# Shaping a minibinder for TraO

The target is the conjugal transfer protein TraO from Bacteroidota, or possibly one domain of it. Its site combines a helix near the start of the chain, a surface of strands, and several loops.

Target sequence: MKKTKLFLTALLAITISKSYSQTYKCAFGVNIGGTQDGMGVMINYNYFIKGDNSIAISILATDSQYKYKEGDKITYNDLTLNLGYSTNLYCTKNRKFGINLGLGATVGYEIVNTSNKTLSNGGLVLGNSKTIYGAYTGVDLDYLINDRITLFLKANEYYHANSDLGNLIPFAGLGLRYYAN

The minibinder has 64 residues, forming two helices joined by a long loop.

Starting sequence: DEEIEELREELRELREELLASAKGKPLVEDNGNEEPHQSEQAYGFSKLILTVVSKLIVYAVRRQ

Structure prediction before any mutation:
């Protein structure tokens, strides 16, 4: 109950944040960064509704390796589709720098050790490849390079309710976002 | 304001609960031993991200 009220309050604050002008219809982005035990590549799409507020859609693909012992590694790969909302919380007067807050839902598939259950040393891999789902939140720092392109830093936290690799997965990366009319 | 301080405390509690759940299930069994997946570096980044997001949520609520 208490967490439901908190979530609704935060969601309401994000959705009713002031946004007065809308210059662009949508934005496309690519972001490359690190995640738990590895790296990832993200494709981003934002559809602007009210000024700098947007529906956010992304695809994240990760490639991670957990080093269990010398010479033995457990690989895991996530592919997730993420749907959420992004709101601008701060923008400088010259509009060169902005801070955005995002949150939403995530769903995808996680492959553990290419579905192999055994290591070369005879050990057993206990994690299973499976559908994963949950939520995410995060922050973007956008820096305007020109009229249409920003350099952006993204820091997201993913909660996967059913992952064998841990419930919290961070992502931090750097990318370019292109704004279109 | 009492509502803002309550929000701040609830966000802190949620953050701590999420971080406590960061350990994975046992990932490898070797000679009868099970090892949970843990990444100290990822835990540090998760803590930082959740802290920043929490502060931004409070800022957003205050601003309205």
């Amino acid at each position: 109950m208490k967490k439901t009220k908190l979530f609704l309050t935060a969601l309401l604050a994000i959705t009713i944040s002031k946004s007065y002008s809308q210059t662009y219809k949508c934005a496309f982005g690519v972001n490359i960064g690190g995640t738990q035990d590895g790296m990832g590549v993200m494709i981003n799409y934002n559809y602007f509704i009210k000024g700098d507020n947007s529906i956010a859609i992304s695809i994240l693909a990760t490639d991670s390796q957990y080093k269990y012992k010398e010479g033995d590694k457990i690989t895991y790969n996530d592919l997730t589709l993420n749907l959420g909302y992004s709101t601008n919380l701060y923008c400088t007067k010259n509009r060169k720098f902005g801070i955005n807050l995002g949150l939403g839902a995530t769903v995808g598939y996680e492959i553990v050790n290419t579905s192999n259950k055994t290591l070369s040393n005879g050990g057993l891999v206990l994690g299973n490849s499976k559908t994963i789902y949950g939520a995410y939140t995060g922050v973007d720092l956008d820096y305007l390079i020109n009229d249409r392109i920003t350099l952006f830093l993204k820091a997201n936290e993913y909660y996967h309710a059913n992952s064998d690799l841990g419930n919290l997965i961070p992502f931090a990366g750097l990318g370019l976002r292109y704004y279109a009319n | 304001d009492e509502e803002i301080e309550e929000l701040r405390e609830e966000l802190r509690e949620l953050r701590e609960e999420l971080l406590a759940s960061a350990k994975g299930k046992p990932l490898v069994e070797d000679n009868g031993n099970e090892e949970p997946h843990q990444s100290e570096q990822a835990y540090g980044f998760s803590k930082l991200i959740l802290t920043v997001v929490s502060k931004l949520i409070v800022y957003a609520v205050r601003r309205q």

All structures and binding changes here are computed, not measured, and reflect how a model judges each variant's interface. Each step mutates the best design so far, called the parent sequence. Mutated residues always belong to the binder, and the partners they touch belong to TraO.

## The helices and their connecting loop

We begin with Phe45 to Trp, Thr51 to Asp, Ala60 to Arg and Arg62 to Ala. Phe45 rests on TraO's Pro170 and Ala60 on its Leu89, while the other two make no lasting contact. Do these mutations tighten or loosen the modelled complex? They tighten it, and all four enter the parent sequence. Trp45 keeps Pro170, and Arg60 keeps Leu89 while hydrogen-bonding to the Asn88 backbone. Arginine's reach may help, though no mutation is tested alone.

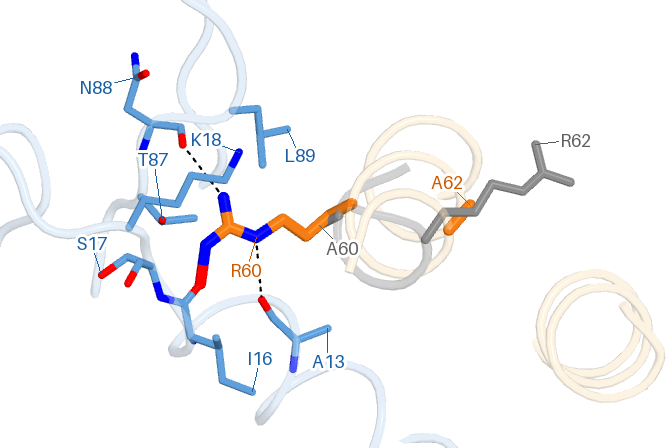
Ala60 to Arg and Arg62 to Ala near TraO's Asn88 and Leu89, with old side chains gray, new ones orange and target residues blue. Each close-up shows one of several predicted models, with close polar atoms joined by dashes; only those that persist from model to model count as bonds in the text.

Next come Leu11 to Pro, Val28 to Glu and Val52 to Leu. Leu11 has no steady partner, Val28 nestles against TraO's Tyr68, Ile74 and Leu119, and Val52 grazes Val139. Is there any predicted benefit? None: they are a severe liability, and the model cannot place the binder reliably. Proline may break the first helix, and glutamate brings charge to a hydrophobic patch.

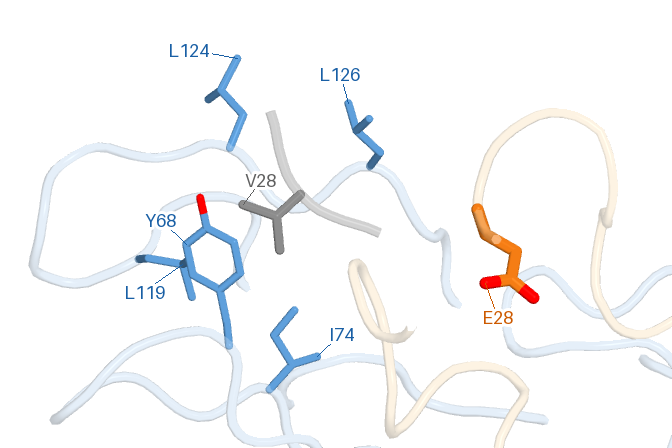
Val28 to Glu, overlaid on the parent's pose, near TraO's Tyr68, Ile74 and Leu119.

Now take Glu10 to Tyr, Ala22 to Met, Glu29 to Asp and Asp30 to Pro. Glu10 is free, Ala22 touches TraO's Leu168, Glu29 meets Leu124 and Leu126, and Asp30 bonds to Tyr68 and Lys69. Is this variant predicted to bind worse? No, about equally, so the parent stays. Pro30 loses both bonds, while Tyr10 gains packing on Lys3 and Leu6, perhaps in compensation.

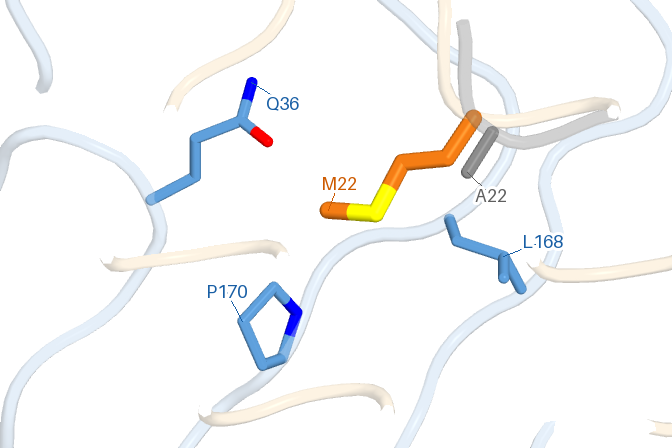
Ala22 to Met near TraO's Gln36, Leu168 and Pro170.

Ile49, in the second helix, lies on TraO's Ala155, Asn156 and Pro170. Would Ile49 to Leu hurt the modelled grip? Yes, it would weaken it. Leucine trades Pro170 for Glu157. The two side chains are the same size, so isoleucine's branching probably fits this spot better.

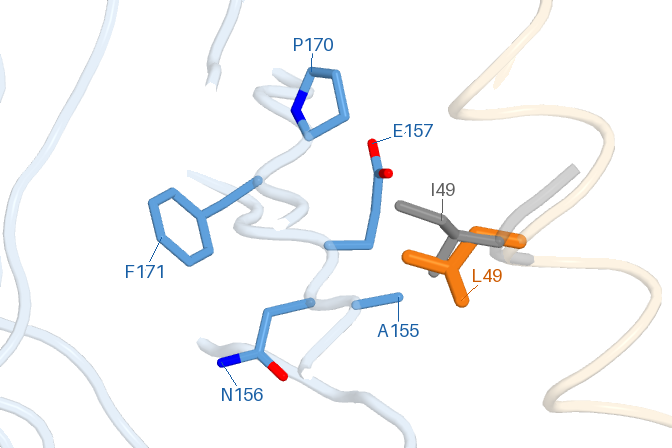
Ile49 to Leu near TraO's Ala155, Glu157 and Pro170.

Consider Leu7 to Ile, Trp45 to Arg and Leu56 to Asn. Leu7 has no regular partner, Trp45 covers TraO's Pro170, and Leu56 sits on Leu89 and Val139. Where does the prediction land relative to the parent? Far below it, with no dependable pose. Turning two hydrophobic contacts polar is the likely cause.

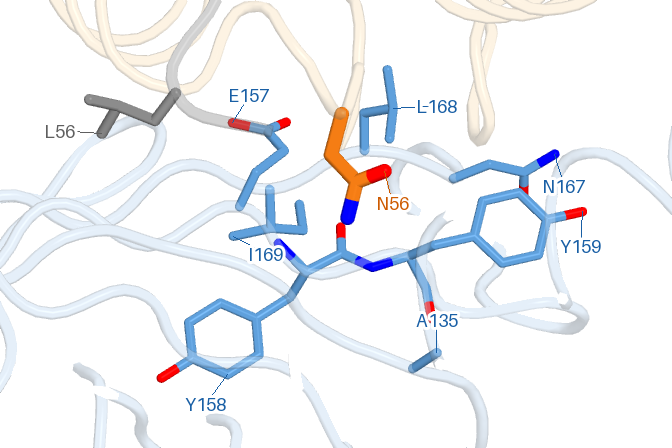
Leu56 to Asn, overlaid on the parent's pose, with TraO's Glu157, Tyr159 and Leu168.

## Around TraO's loops

The next step makes Leu11 to Ile, Lys25 to Leu and Ile57 to Thr. Here Leu11 is unengaged, Lys25 only brushes TraO's Asp164, and Ile57 brushes Leu101. Does the modelled complex tighten or loosen? It loosens. Leu25 lies against Asp164, a poor chemical match, but the contacts change too little to settle the cause.

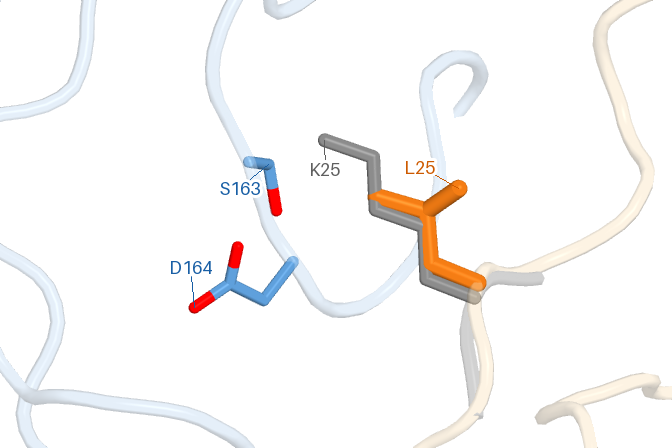
Lys25 to Leu beside TraO's Ser163 and Asp164.

Gln38, in the binder's loop, hardly reaches TraO's Tyr66. Is there a predicted benefit from Gln38 to Tyr? Yes, and it joins the parent sequence. Tyrosine itself adds no real contact, but binder Ser21 gains packing and a backbone-to-backbone hydrogen bond with TraO's Asn167. The effect may therefore be indirect.

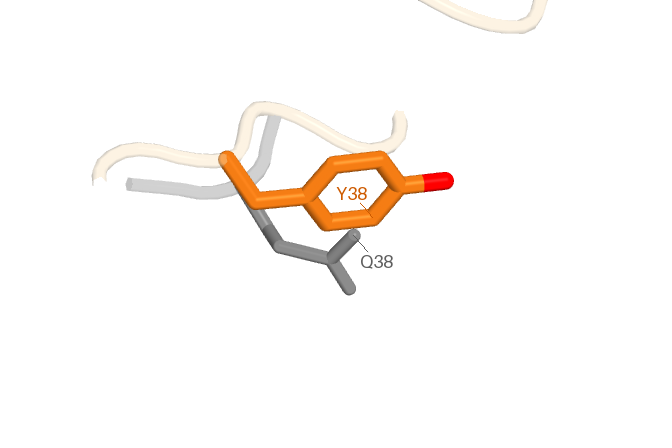
Gln38 to Tyr, with no target residue close enough to draw.

Now try Lys25 to Gln, Val52 to His and Ile57 to Val. In this parent, Lys25 forms a salt bridge with TraO's Asp164, though it also lies near the positive Lys130. Val52 and Ile57 skim Val139 and Leu101. Is binding expected to be worse? Yes. Gln25 meets Asp164 without the charge pairing, and binder Val53 comes off TraO's Leu101. Either loss could contribute.

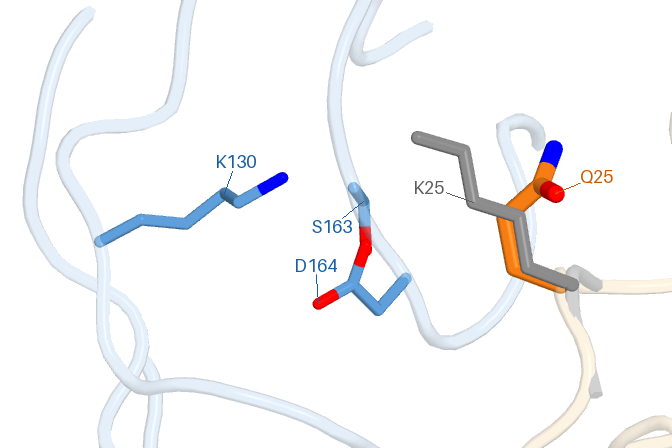
Lys25 to Gln near TraO's Lys130 and Asp164.

Another step combines Glu17 to Gln, Leu27 to Tyr, Glu29 to Phe and Ser46 to Glu. Glu17 pairs with TraO's Lys3, and Ser46 hydrogen-bonds to Glu157. Leu27 lies on Tyr66, Ile74 and Leu165, and the backbones of Leu27 and Glu29 bond to Leu126 and Leu124. Would the predicted grip suffer? Yes, greatly. The pose shifts, the salt bridge and both backbone bonds vanish, and Glu46 presses against the like-charged Glu157. Several anchors seem to fail together.

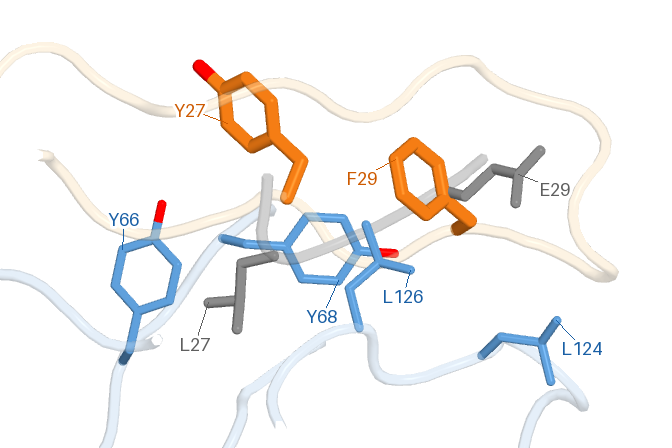
Leu27 to Tyr and Glu29 to Phe near TraO's Tyr66, Tyr68, Leu124 and Leu126, with the old binder overlaid on the new pose.

Then come Leu14 to Ala, His37 to Gln, Ser46 to Asn and Val52 to Ile. His37 packs among TraO's Gln36, Tyr66 and Leu165, and hydrogen-bonds to Asp37 and the Leu165 backbone. Ser46 bonds to Glu157, while Leu14 and Val52 touch little. Where does the model place this variant? Below the parent. Gln37 merely grazes Tyr66, and Asn46 touches Glu157 without bonding, so lost hydrogen bonds are a plausible cause.

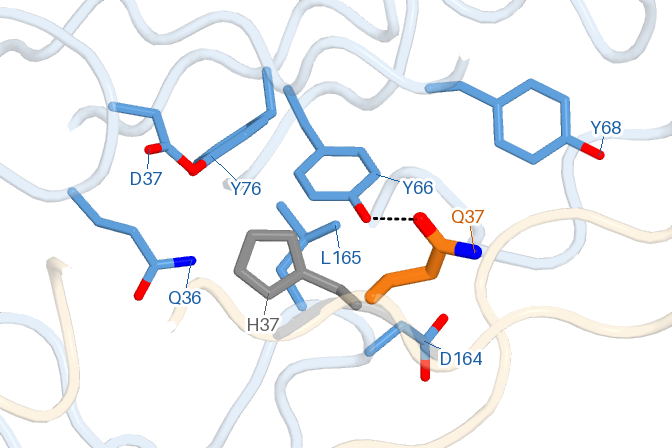
His37 to Gln near TraO's Asp37, Tyr66 and Leu165.

## The strand surface and its edges

Return to Ile49 and its seat on TraO's Ala155, Asn156 and Pro170. Does Ile49 to Phe tighten or loosen the computed complex? It loosens it. The ring spreads to Thr137, Gly138, Val139 and Glu157 but, like leucine, leaves Pro170. Binder Val53 also loses Leu101 and Gly138. Touching more residues apparently cannot make up for a poorer fit.

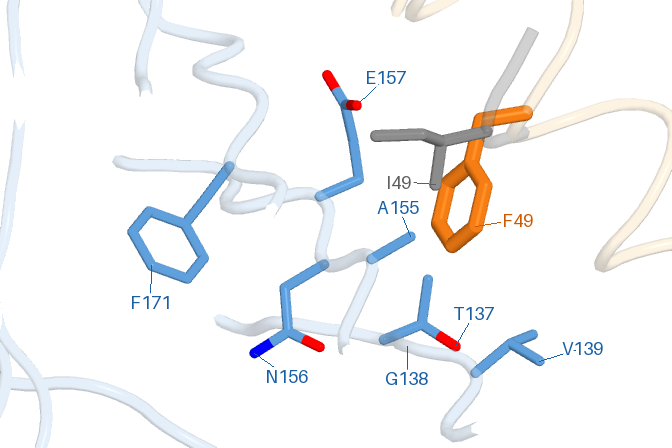
Ile49 to Phe near TraO's Thr137, Val139 and Ala155.

Next are Leu14 to Met, Lys25 to Phe and Ala42 to Gln. Leu14 has no steady partner, Lys25 pairs with TraO's Asp164, and Ala42 touches Gln36 and Pro170. Any predicted benefit? None; the set is a liability. Phe25 moves onto Tyr66, Ile74, Tyr76 and Leu165, and Gln42 bonds to the Leu168 backbone. These gains may not repay the lost salt bridge and binder Ser21's lost hold on Asn167.

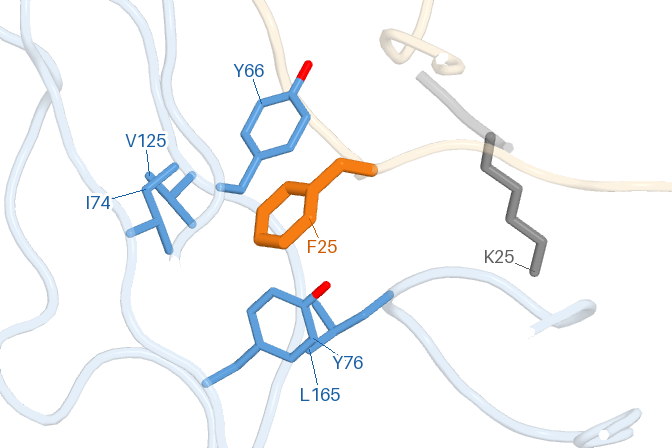
Lys25 to Phe near TraO's Tyr66, Ile74, Tyr76 and Leu165, with the old binder overlaid on the new pose.

Asn31 to Pro, Gln41 to Ala and Leu48 to Ala all change residues with no lasting target contact. Is this variant predicted to bind worse? No, better, and all three are carried forward. The new residues make no steady contact either, so the interface does not explain the gain. Proline might stiffen the loop, and alanine suits a helix.

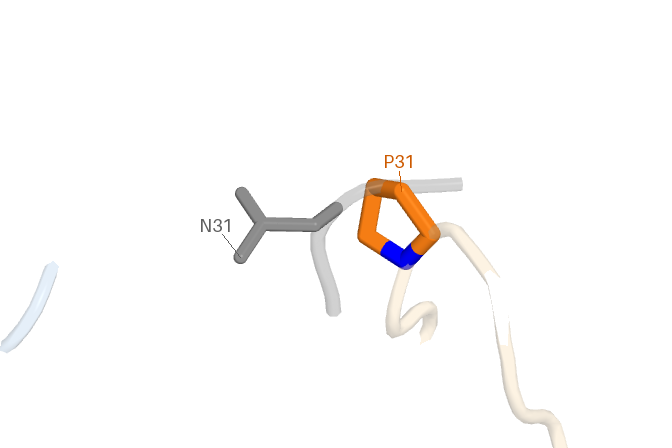
Asn31 to Pro, with no target residue near enough to show.

## Helix ends and nearby contacts

Glu6, early in the first helix, forms a salt bridge with TraO's Lys5. Would Glu6 to Tyr hurt the grip? No, predicted binding holds steady, and the parent is kept. Tyr6 just brushes Lys2, while binder Glu10 picks up a salt bridge to that lysine, possibly replacing the lost one.

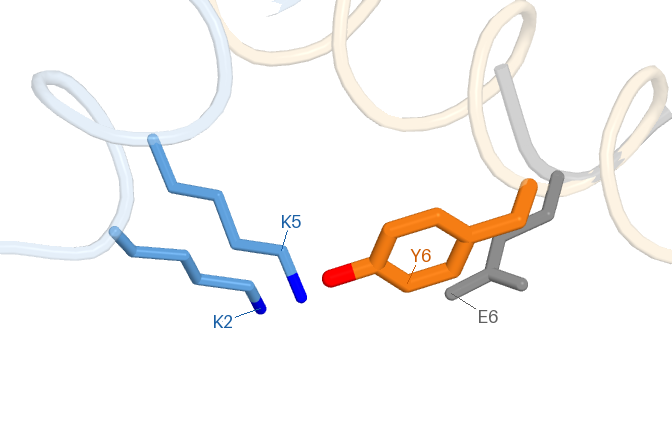
Glu6 to Tyr near TraO's Lys2 and Lys5.

Now take Glu29 to Val with three reversions: Trp45 to Phe, Arg60 to Ala and Ala62 to Arg. Glu29 meets TraO's Leu124 and Leu126, and Trp45 now spans Gly34, Pro170 and Ala172. Arg60 bonds to the backbones of Ala13 and Ile16, and Ala62 is free. Where does the prediction fall? Below the parent. Val29 keeps its backbone bond, but Phe45 reaches only Pro170 and Ala60 makes no hydrogen bonds. This suggests, without isolating either, that Trp45 and Arg60 are useful.

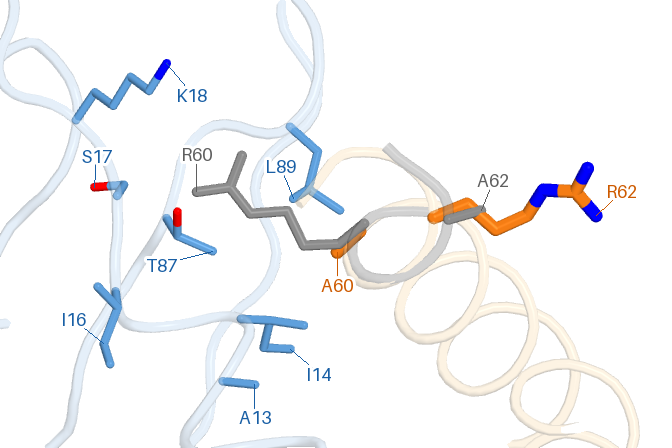
Arg60 to Ala and Ala62 to Arg near TraO's Ala13, Ile16 and Leu89.

Consider Glu10 to Gln, His37 to Asn and Val52 to Lys. Glu10 rests on TraO's Leu6, His37 holds its network around Asp37 and Leu165, and Val52 skims Val139. Does the modelled complex tighten or loosen? It loosens. Asn37 keeps Leu165 but loses Gln36, Asp37 and Tyr66. As with glutamine, an amide seems unable to both pack and bond as the ring does.

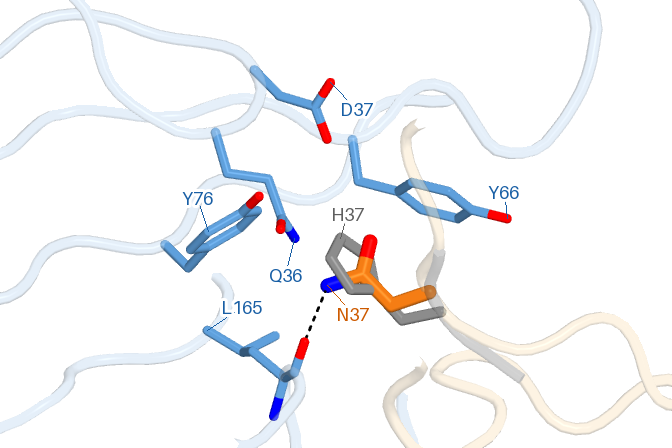
His37 to Asn near TraO's Asp37, Tyr66 and Leu165.

Lys25 to Arg, Ser46 to Arg, Ile49 to His and Arg60 to Phe come together. The old residues engage TraO's Asp164, Glu157, Pro170 and Ala13, respectively, among other partners. Is there any predicted benefit? None: the variant fares far worse and has no trustworthy pose. Arg46 may be too bulky and His49 too polar, while Phe60 cannot replace arginine's hydrogen bonds.

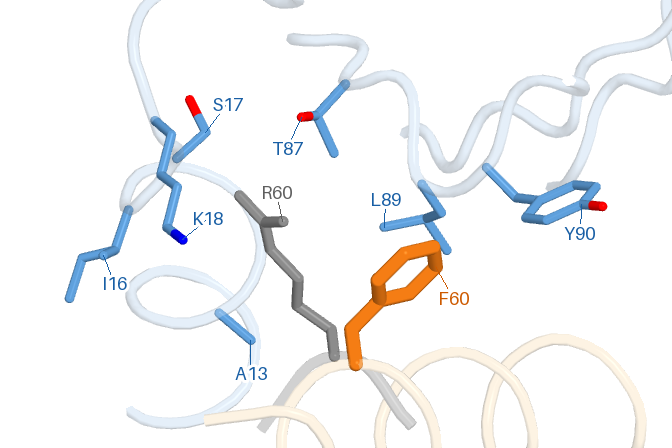
Arg60 to Phe, overlaid on the parent's pose, near TraO's Ala13, Ile16 and Leu89.

Take Ser21 to Tyr, Ser46 to Asp, Val61 to Thr and Arg63 to Tyr. Ser21 holds TraO's Asn167, Ser46 bonds to Glu157, Val61 grazes Ala13, and Arg63 bonds to the Leu89 backbone. Is predicted binding worse? Yes, much worse. Tyr21 adds packing on Tyr159, but Thr61 and Tyr63 lose contact. Asp46 puts a negative charge beside Glu157, and repulsion probably contributes.

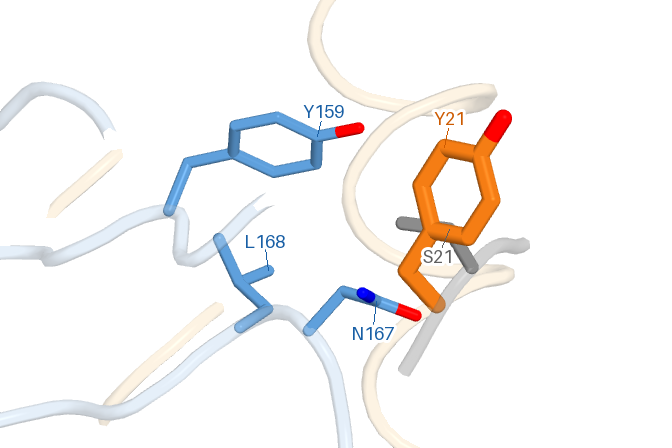
Ser21 to Tyr near TraO's Tyr159, Asn167 and Leu168.

## What TraO asks of a binder

The best design carries Asn31 to Pro, Gln38 to Tyr, Gln41 to Ala, Phe45 to Trp, Leu48 to Ala, Thr51 to Asp, Ala60 to Arg and Arg62 to Ala. The model is confident in its interface and predicts far better binding than for the start.

Final sequence: DEEIEELREELRELREELLASAKGKPLVEDPGNEEPHYSEAAYGWSKAILDVVSKLIVYRVARQ

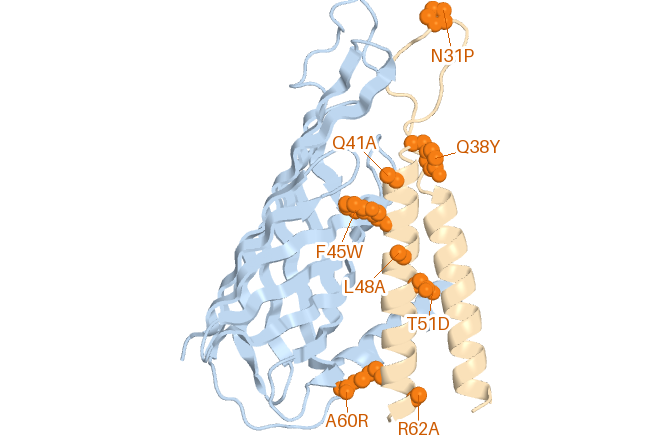
The final complex, with TraO pale blue, the binder pale orange, and side chains that differ from the start as orange spheres.

The predictions favor a hydrophobic second helix against TraO's strands: Trp45 over Pro170, Ile49 beside it, and Val53 and Leu56 toward Leu101. The clearest preference is Ile49, where leucine and phenylalanine each fall short alone. Small, neutral Ser46 suits TraO's Glu157, and Arg60 and Arg63 reach the target's backbone.

In the binder's loop, they favor hydrophobic Leu27 and Val28, backbone bonds to TraO's Leu124 and Leu126, Lys25 near Asp164, and the ring of His37. Tyr38 helps despite scarcely touching the target. The first helix lays leucines on TraO's Leu6 and Leu168, pairs Glu17 with Lys3, and tolerates tyrosine at position 6.

They disfavor acidic or bulky residues at binder position 46, polar replacements at 28, 45, 49 and 56, and proline within the first helix. Most of these warnings come from combined mutations, so they remain inferences.